# Shaping a minibinder for a bacterial response regulator receiver domain

The target, a bacterial response regulator receiver domain-containing protein: MTQLKRILHIDDDDDIREIVGIALRDVGGFELAQGSAGKDAAGIARDFRPDLVILDMMMPHMDGRATLEALRAEPGLEDVPAIFMTAKTGGEIDGVAADSGAIAVITKPFDVMTLCDEVQDAWSRCGEARRAG

The starting design, a 72-residue minibinder: QNKFDSKDSDKKRDKLIEKLLKYLERKIKEFNKHAGSEEVDEEDIERFIQLIEQIINVFLRYLKKEIERARR

Folding the sequences together gives this model.
Amino acid sequence: MTQLKRILHIDDDDDIREIVGIALRDVGGFELAQGSAGKDAAGIARDFRPDLVILDMMMPHMDGRATLEALRAEPGLEDVPAIFMTAKTGGEIDGVAADSGAIAVITKPFDVMTLCDEVQDAWSRCGEARRAG
Amino acid sequence: QNKFDSKDSDKKRDKLIEKLLKYLERKIKEFNKHAGSEEVDEEDIERFIQLIEQIINVFLRYLKKEIERARR
Repeated sequence: MTQLKRILHIDDDDDIREIVGIALRDVGGFELAQGSAGKDAAGIARDFRPDLVILDMMMPHMDGRATLEALRAEPGLEDVPAIFMTAKTGGEIDGVAADSGAIAVITKPFDVMTLCDEVQDAWSRCGEARRAG
Repeated sequence: QNKFDSKDSDKKRDKLIEKLLKYLERKIKEFNKHAGSEEVDEEDIERFIQLIEQIINVFLRYLKKEIERARR
């Protein structure tokens, strides 16, 4: 029933947004909305109604955690699944993502060839946890 | 050739590579147009290098898979 269709992506890097757009929208066929700042995320999501959000963790002023909190304050998005993207690969980042309620973390530079599969796999694992729980 | 999903994967890979190369070409032209100006700082150079690294990693993974395929 829950097919992944609409993805919201927030990243302040124009090149990352373009590359993600090529991978997810142009090649992967997902519906993709994008924003350049965390402060814009809730407004975009209100109209777009994403099934999943992908958030840059390290954004100026409003990082990925704060952005996810703002998104989940929107009616209908209280439980929206999130994936964080980060430039750092430290082991402590997995702990931070878990504390914030994200379903996965993707490190930069990411593999553009496998991005669709990584996103779909995280979505599927989230669906399995909901059914078991 | 159902086990040969490689045909669809090859088409998706080729499309991805084509679009990435077109984007890189555009960014190179933009960078060269501004190269002598004060508008290009160290942060712009770093972002450009990161874009190149991202695209090169795609090519390196493709080459690695093709070498593994040939050895089978």

The site on the target has a hydrophobic middle, made of Ile19, Ile22, Ala23 and Val27 on a helix together with Phe110, Val112 and Met113. Around it lie the acidic Asp13, Asp15, Glu18, Asp26 and Asp111. The binder lays two helices across this surface.

All structures here are computed, and every verdict on binding rests on those predictions rather than on measurement. Each trial makes one or more replacements in the current lead, which at first is the starting design, and is judged against it.

## Trial 1: Lys12Gln/Lys19Tyr

Is Lys12Gln/Lys19Tyr bad news for binding? Yes, predicted binding weakens. On the binder's first helix, Lys12 rests against the target's Val27, while Lys19 lies on its Ile22 and forms a salt bridge with its Asp26. The variant has no reliable pose. Losing two positive charges near an acidic rim may be the cause, but their effects cannot be separated.

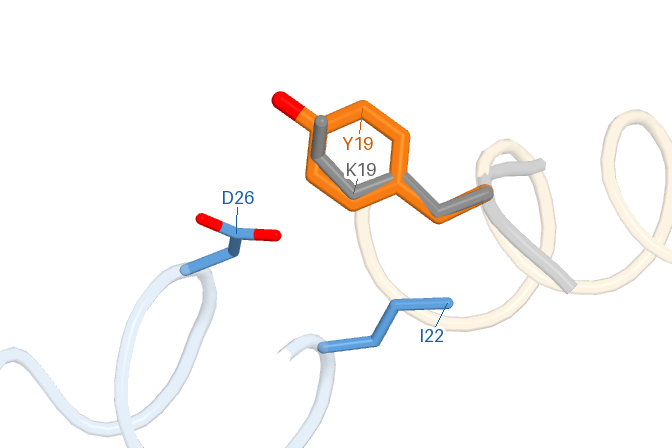
Lys19Tyr beside the target's Ile22 and Asp26, with the old side chain gray, the new one orange and target residues blue. Only one of the repeated predictions is pictured each time, with dashes for its possible hydrogen bonds; a bond that most other predictions lack is treated as absent in the text.

## Trial 2: Lys19Arg/Leu20Ser

Lys19Arg/Leu20Ser: good idea or bad idea? Bad idea; predicted binding drops, and the binder's placement becomes uncertain. Arginine keeps the charge that pairs with the target's Asp26. Suspicion therefore falls more on serine, which is small and polar where the binder's Leu20 covers the target's Ile19.

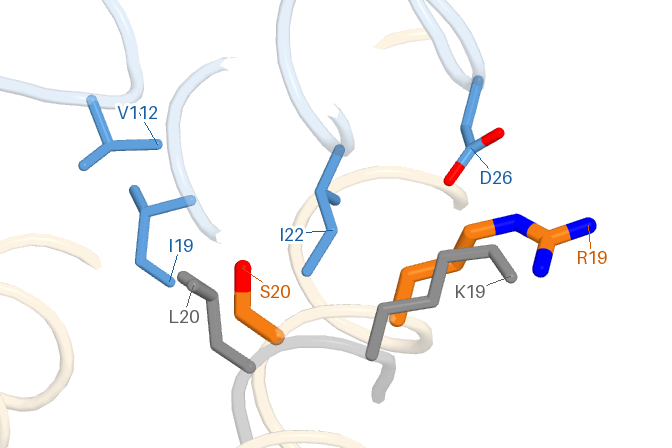
Lys19Arg/Leu20Ser with the target's Ile19, Ile22, Asp26 and Val112.

## Trial 3: Gln50Ala/Gln54Leu

What is the verdict on Gln50Ala/Gln54Leu: a help, a hindrance or neither? A help, by prediction, and it becomes the current lead. On the binder's second helix, Gln54 touches the target's Ile19, Pro109 and Phe110, hydrogen-bonding to the Phe110 backbone. Leucine gives up that bond and Pro109 but reaches the target's Val112, and the binder's Tyr23 gains contact with Ile19.

A hydrophobic side chain plausibly suits this nonpolar patch better. Position 50 has no consistent target contact either way, though it could contribute by favoring the helix.

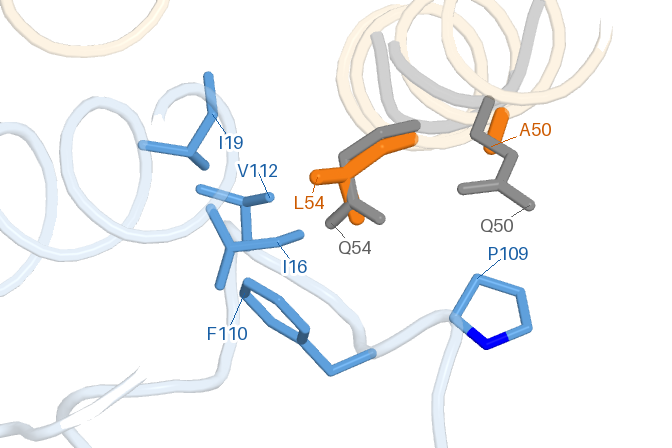
Gln54Leu/Gln50Ala with the target's Ile16, Ile19, Pro109, Phe110 and Val112.

## Trial 4: Arg13Asn/Leu20Phe/Arg47Leu

Does Arg13Asn/Leu20Phe/Arg47Leu affect binding? It seems to: predicted binding weakens sharply, with no dependable pose. In the current lead, Arg13 leans on the target's Met113, Leu20 meets its Ile19, and Arg47 forms a salt bridge with its Asp13. Leucine cannot make that bridge, and phenylalanine may crowd the middle of the interface.

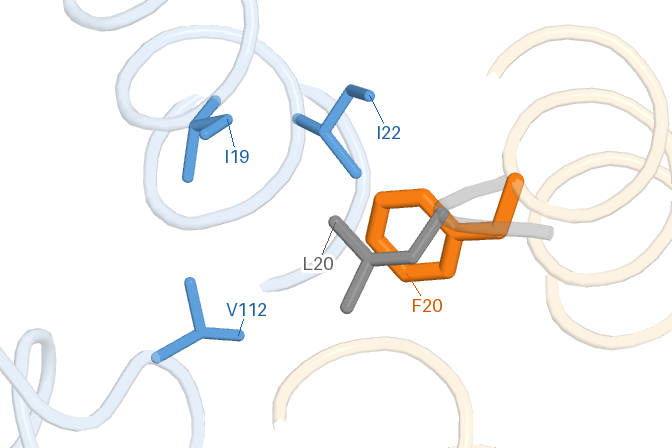
Leu20Phe near the target's Ile19, Ile22 and Val112.

## Trial 5: Leu20Tyr/Arg47Val/Ile55Lys

Does Leu20Tyr/Arg47Val/Ile55Lys spell bad news for binding? Yes, the predicted loss is large, and no clear pose emerges. A ring again replaces the binder's Leu20, and valine removes the bridge to the target's Asp13. Lysine also brings a charge to where Ile55 grazes the target's hydrophobic Ile19. Any of these could be responsible.

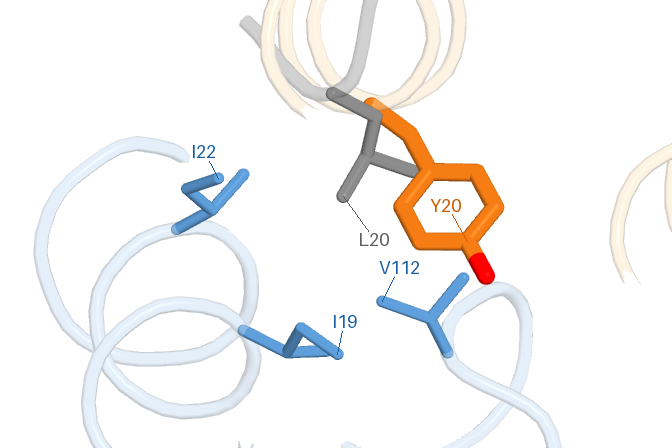
Leu20Tyr near the target's Ile19, Ile22 and Val112.

## Trial 6: Arg13Ile/Arg47His/Val58Ala

Is Arg13Ile/Arg47His/Val58Ala a good idea or a bad one? A good one: predicted affinity rises, and this becomes the current lead. His47 exchanges the salt bridge with the target's Asp13 for a hydrogen bond and nestles against both Asp13 and Asp15. Ala58 touches the target's Met113 where valine touched its Val112, and Ile13 only brushes Met113.

Histidine keeps a polar partner for the acids, and alanine may let the helix sit closer, but no single replacement can take the credit.

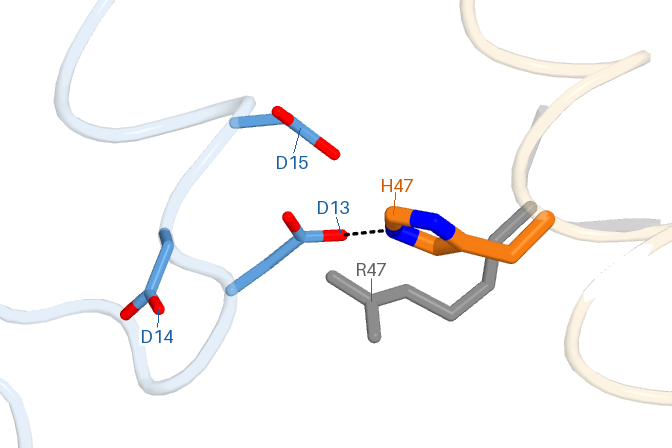
Arg47His beside the target's Asp13, Asp14 and Asp15.

## Trial 7: Ala58Val/Arg61Trp

Is Ala58Val/Arg61Trp a help, a hindrance or neither? A major hindrance to predicted binding. Valine touches the target's Val112 as well as Met113, while Trp61 rests on Met113 and loses arginine's salt bridge with the target's Asp111.

The first helix changes its contacts too. The binder's Lys15 moves from the target's Val27 to Asp26, which Lys19 now bridges, while Leu16 and Leu20 lose the target's Ala23 and Ile22, respectively. The added bulk may unseat the binder.

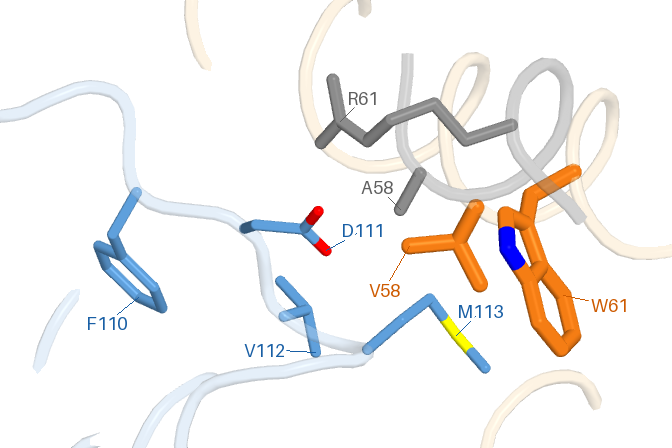
Ala58Val/Arg61Trp with the target's Phe110, Asp111, Val112 and Met113.

## Trial 8: Leu20Tyr/Arg61Lys

Does Leu20Tyr/Arg61Lys change how the binder binds? It seems to: predicted binding falls steeply, and the pose is unresolved. Lysine could in principle still pair with the target's Asp111. Tyrosine is the likelier problem, since the binder's Leu20 now fits among the target's Ile19, Ile22 and Val112, with probably little room for a ring and its hydroxyl.

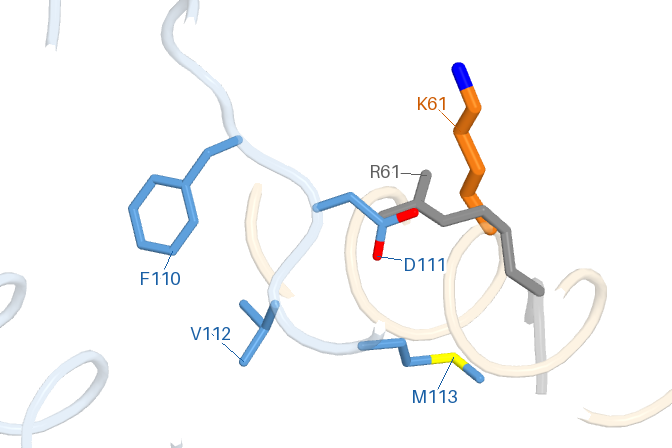
Arg61Lys, laid onto the earlier design's pose, with the target's Phe110, Asp111, Val112 and Met113.

## Trial 9: Leu51Met/Lys65Ile

Is Leu51Met/Lys65Ile bad news for the binder? Yes, predicted binding is far weaker, with no trustworthy placement. The binder's Leu51 lies against the target's Asp15 and Ile19, whereas Lys65 only skims its Met113. Methionine is hydrophobic too, so these contacts do not readily explain so large a loss.

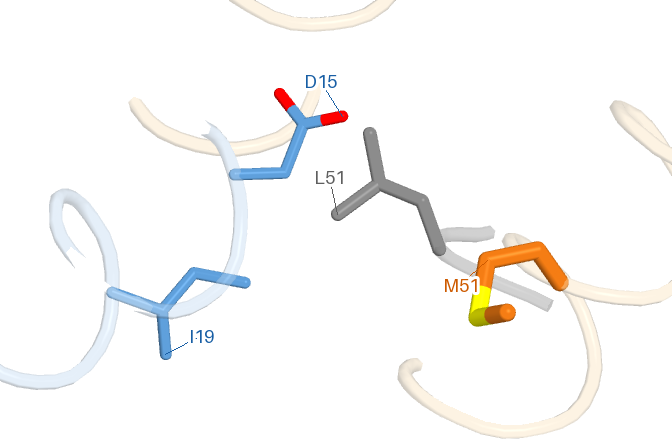
Leu51Met, laid onto the earlier design's pose, with the target's Asp15 and Ile19.

## Trial 10: Ile17Arg/Leu51Glu/Lys65Arg

Ile17Arg/Leu51Glu/Lys65Arg: good idea or bad idea? Bad idea; predicted binding drops a long way, and no firm pose remains. Glutamate at 51 would face the like charge of the target's Asp15 and cover its Ile19 poorly. Arginine at 17 replaces a hydrophobic contact with the target's Met113, while Lys65Arg, at the fringe, looks milder.

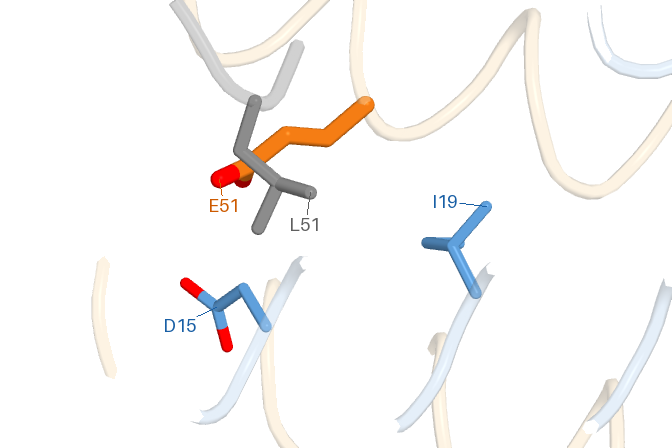
Leu51Glu beside the target's Asp15 and Ile19.

## Trial 11: Ile13Gly

What is the verdict on Ile13Gly: help, hindrance or neither? A help to predicted binding, and it becomes the current lead. The binder's position 13 has only glancing contact with the target's Met113 before and after. Elsewhere, the binder's Tyr23 trades packing against the target's Asp15 for packing against its Ile22.

This lone replacement shows that the prediction needs no side chain here, although the contacts do not clearly explain the gain.

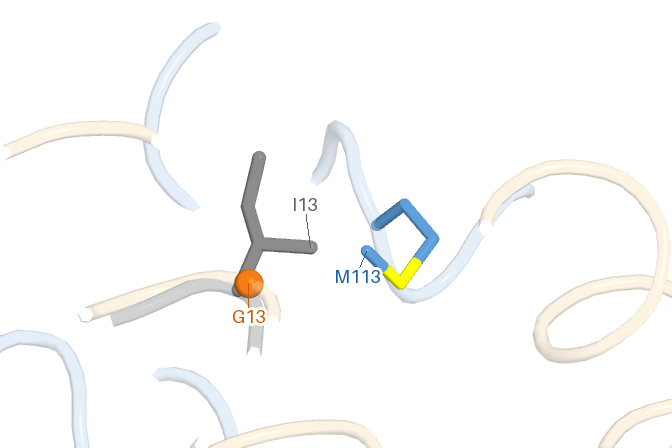
Ile13Gly near the target's Met113.

## Trial 12: Lys12Val/Leu51Gln

Does Lys12Val/Leu51Gln affect binding? It seems to: predicted binding weakens greatly. Gln51 stays against the target's Asp15 but loses its Ile19, and Val12 hardly reaches the Val27 that lysine rested on.

The binder's Leu20 also loses Ile19. Its Lys15 lets go of Val27 and the target's Asp26 backbone, though Lys19 picks up Val27. Uncovering Ile19 is a plausible source of the damage.

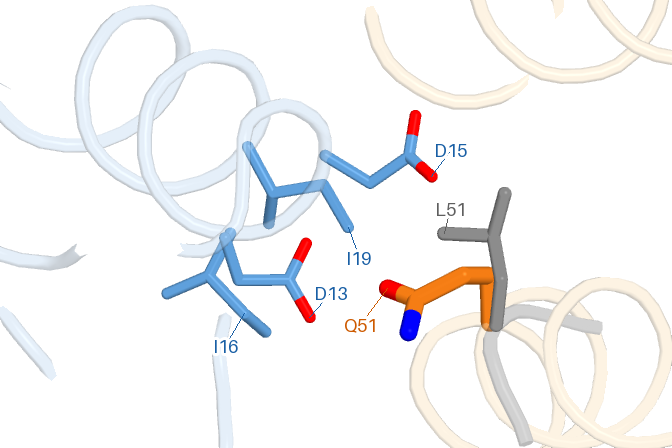
Leu51Gln with the target's Asp13, Asp15, Ile16 and Ile19.

## Trial 13: Leu16Phe/Leu51Tyr/Leu54Arg

Is Leu16Phe/Leu51Tyr/Leu54Arg bad news for binding? Yes, the predicted decline is severe, and the binder finds no convincing pose. Leu16 sits among the target's Ile22, Ala23, Val27, Val112 and Met113, while Leu51 and Leu54 both meet its Ile19. Two rings and a charge probably fit badly into this hydrophobic center.

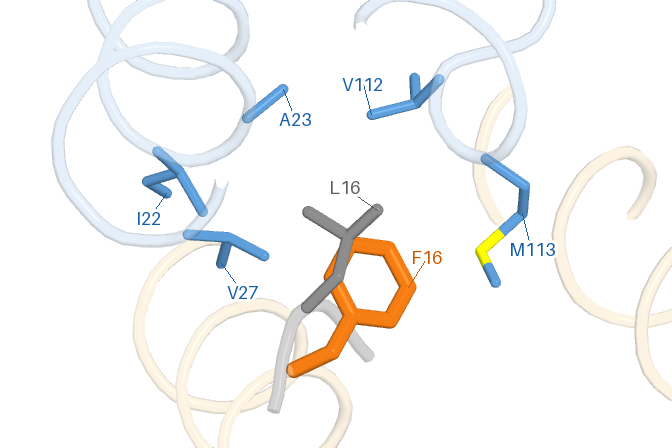
Leu16Phe, laid onto the earlier design's pose, with the target's Ile22, Ala23, Val27, Val112 and Met113.

## Trial 14: Leu16Phe/Tyr23Phe

Is Leu16Phe/Tyr23Phe a good idea or a bad one? A bad one; predicted binding drops heavily. Phe16 keeps most of leucine's partners but loses the target's Ala23. Phe23 lies along the target's Asp15, Glu18 and Ile19, but it loses Ile22 and has no hydroxyl to bond with Asp15.

The binder's Lys15 again loses the target's Val27 and Asp26 backbone, and Leu20 loses Ile19. Crowding at 16, the missing hydrogen bond or both may be to blame.

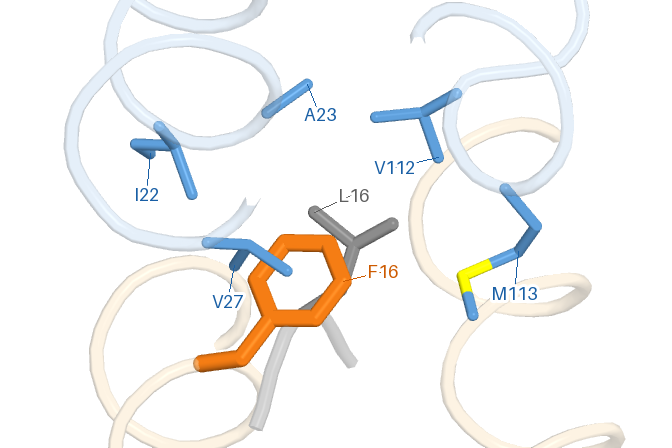
Leu16Phe among the target's Ile22, Ala23, Val27, Val112 and Met113.

## Trial 15: Ile56Met/Arg61His

Is Ile56Met/Arg61His a help, a hindrance or neither? A help, according to the prediction, and it becomes the current lead. His61 swaps the salt bridge with the target's Asp111 for a hydrogen bond, stays packed against it and adds its Met113. The binder's Ala58 loses Met113, while Tyr23 regains packing on the target's Asp15.

A compact polar ring seems to suit this border between acidic and hydrophobic surface. Position 56 makes no lasting target contact, though an indirect effect remains possible.

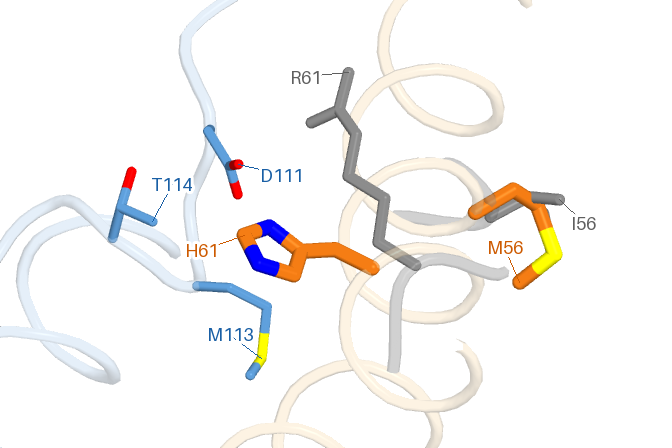
Arg61His/Ile56Met with the target's Asp111, Met113 and Thr114.

## Trial 16: His47Asn/Leu51Arg/Ala58Met

Does His47Asn/Leu51Arg/Ala58Met alter binding? It seems to: predicted binding is much weaker, with no settled pose. Asparagine may not reproduce the hydrogen bond that His47 now makes with the target's Asp15. Arginine at 51 could attract that acid but would put a charge near the target's Ile19, and methionine may be too large where Ala58 meets its Val112.

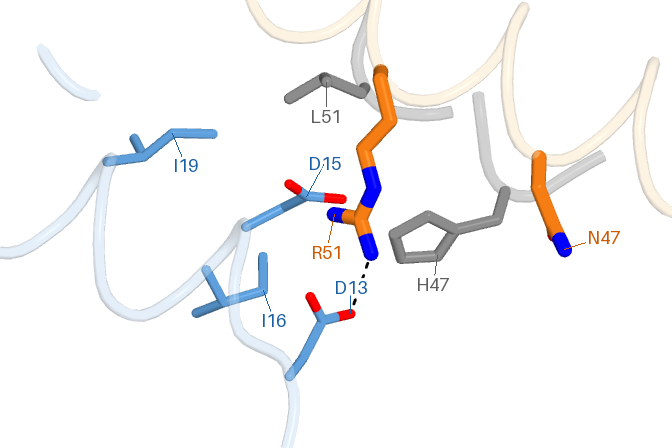
Leu51Arg/His47Asn with the target's Asp13, Asp15, Ile16 and Ile19.

## Trial 17: Leu54His/Ala58Ile

Is Leu54His/Ala58Ile bad news for binding? Yes, predicted binding suffers greatly, and the pose is left in doubt. Histidine brings polarity to where the binder's Leu54 meets the target's Ile19, Phe110 and Val112. Isoleucine adds branched bulk against that same Val112, so the two may spoil the fit together.

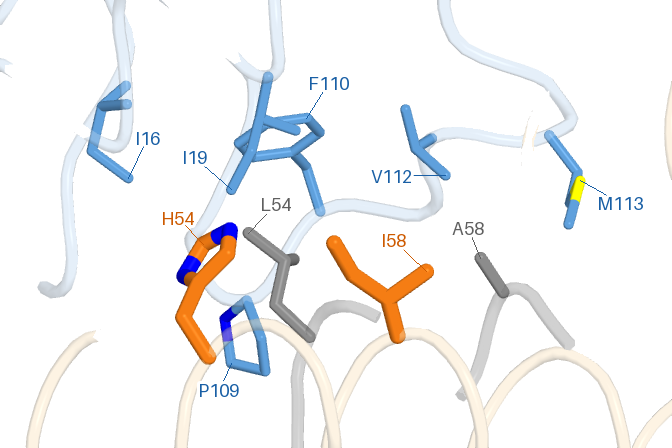
Leu54His/Ala58Ile with the target's Ile16, Ile19, Pro109, Phe110, Val112 and Met113.

## What this target wants from a binder

The best design overall comes from trial 15: QNKFDSKDSDKKGDKLIEKLLKYLERKIKEFNKHAGSEEVDEEDIEHFIALIELIMNAFLHYLKKEIERARR

It carries Arg13Gly/Arg47His/Gln50Ala/Gln54Leu/Ile56Met/Val58Ala/Arg61His. Its predicted binding is far better than that of the starting design, and its interface is modelled with confidence.

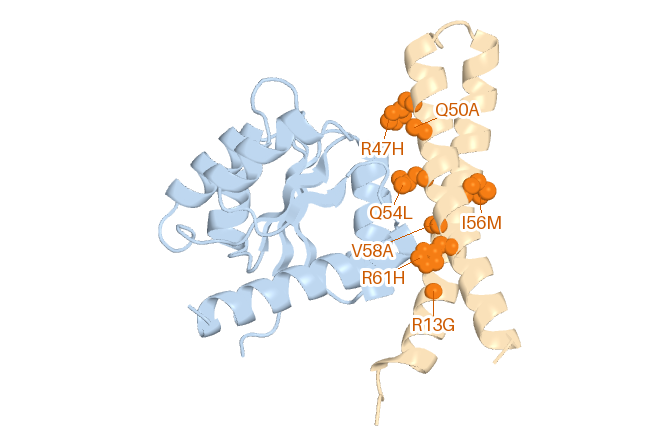
The whole final complex, with the target pale blue, the binder pale orange and side chains that differ from the start as orange spheres.

The predictions favor leucines at binder positions 16, 20, 51 and 54, covering the target's hydrophobic middle from Ile19 to Met113, with Ile17 and Ile55 alongside. They favor a small residue at 58 and no side chain at 13.

At the rim, they favor polar partners for the acids. The binder's Tyr23 and His47 hydrogen-bond to the target's Asp15, and Lys27 forms a salt bridge with it. The binder's His61 bonds to the target's Asp111, while Lys12, Lys15 and Lys19 line the edge formed by its Asp26 and Val27.

The predictions argue against rings, polar groups or charges in place of the central leucines, bulk at 58, and hydrophobic replacements that leave the acids without partners. Most of these changes are tested only in combination, so the overall pattern is firmer than the case against any single replacement.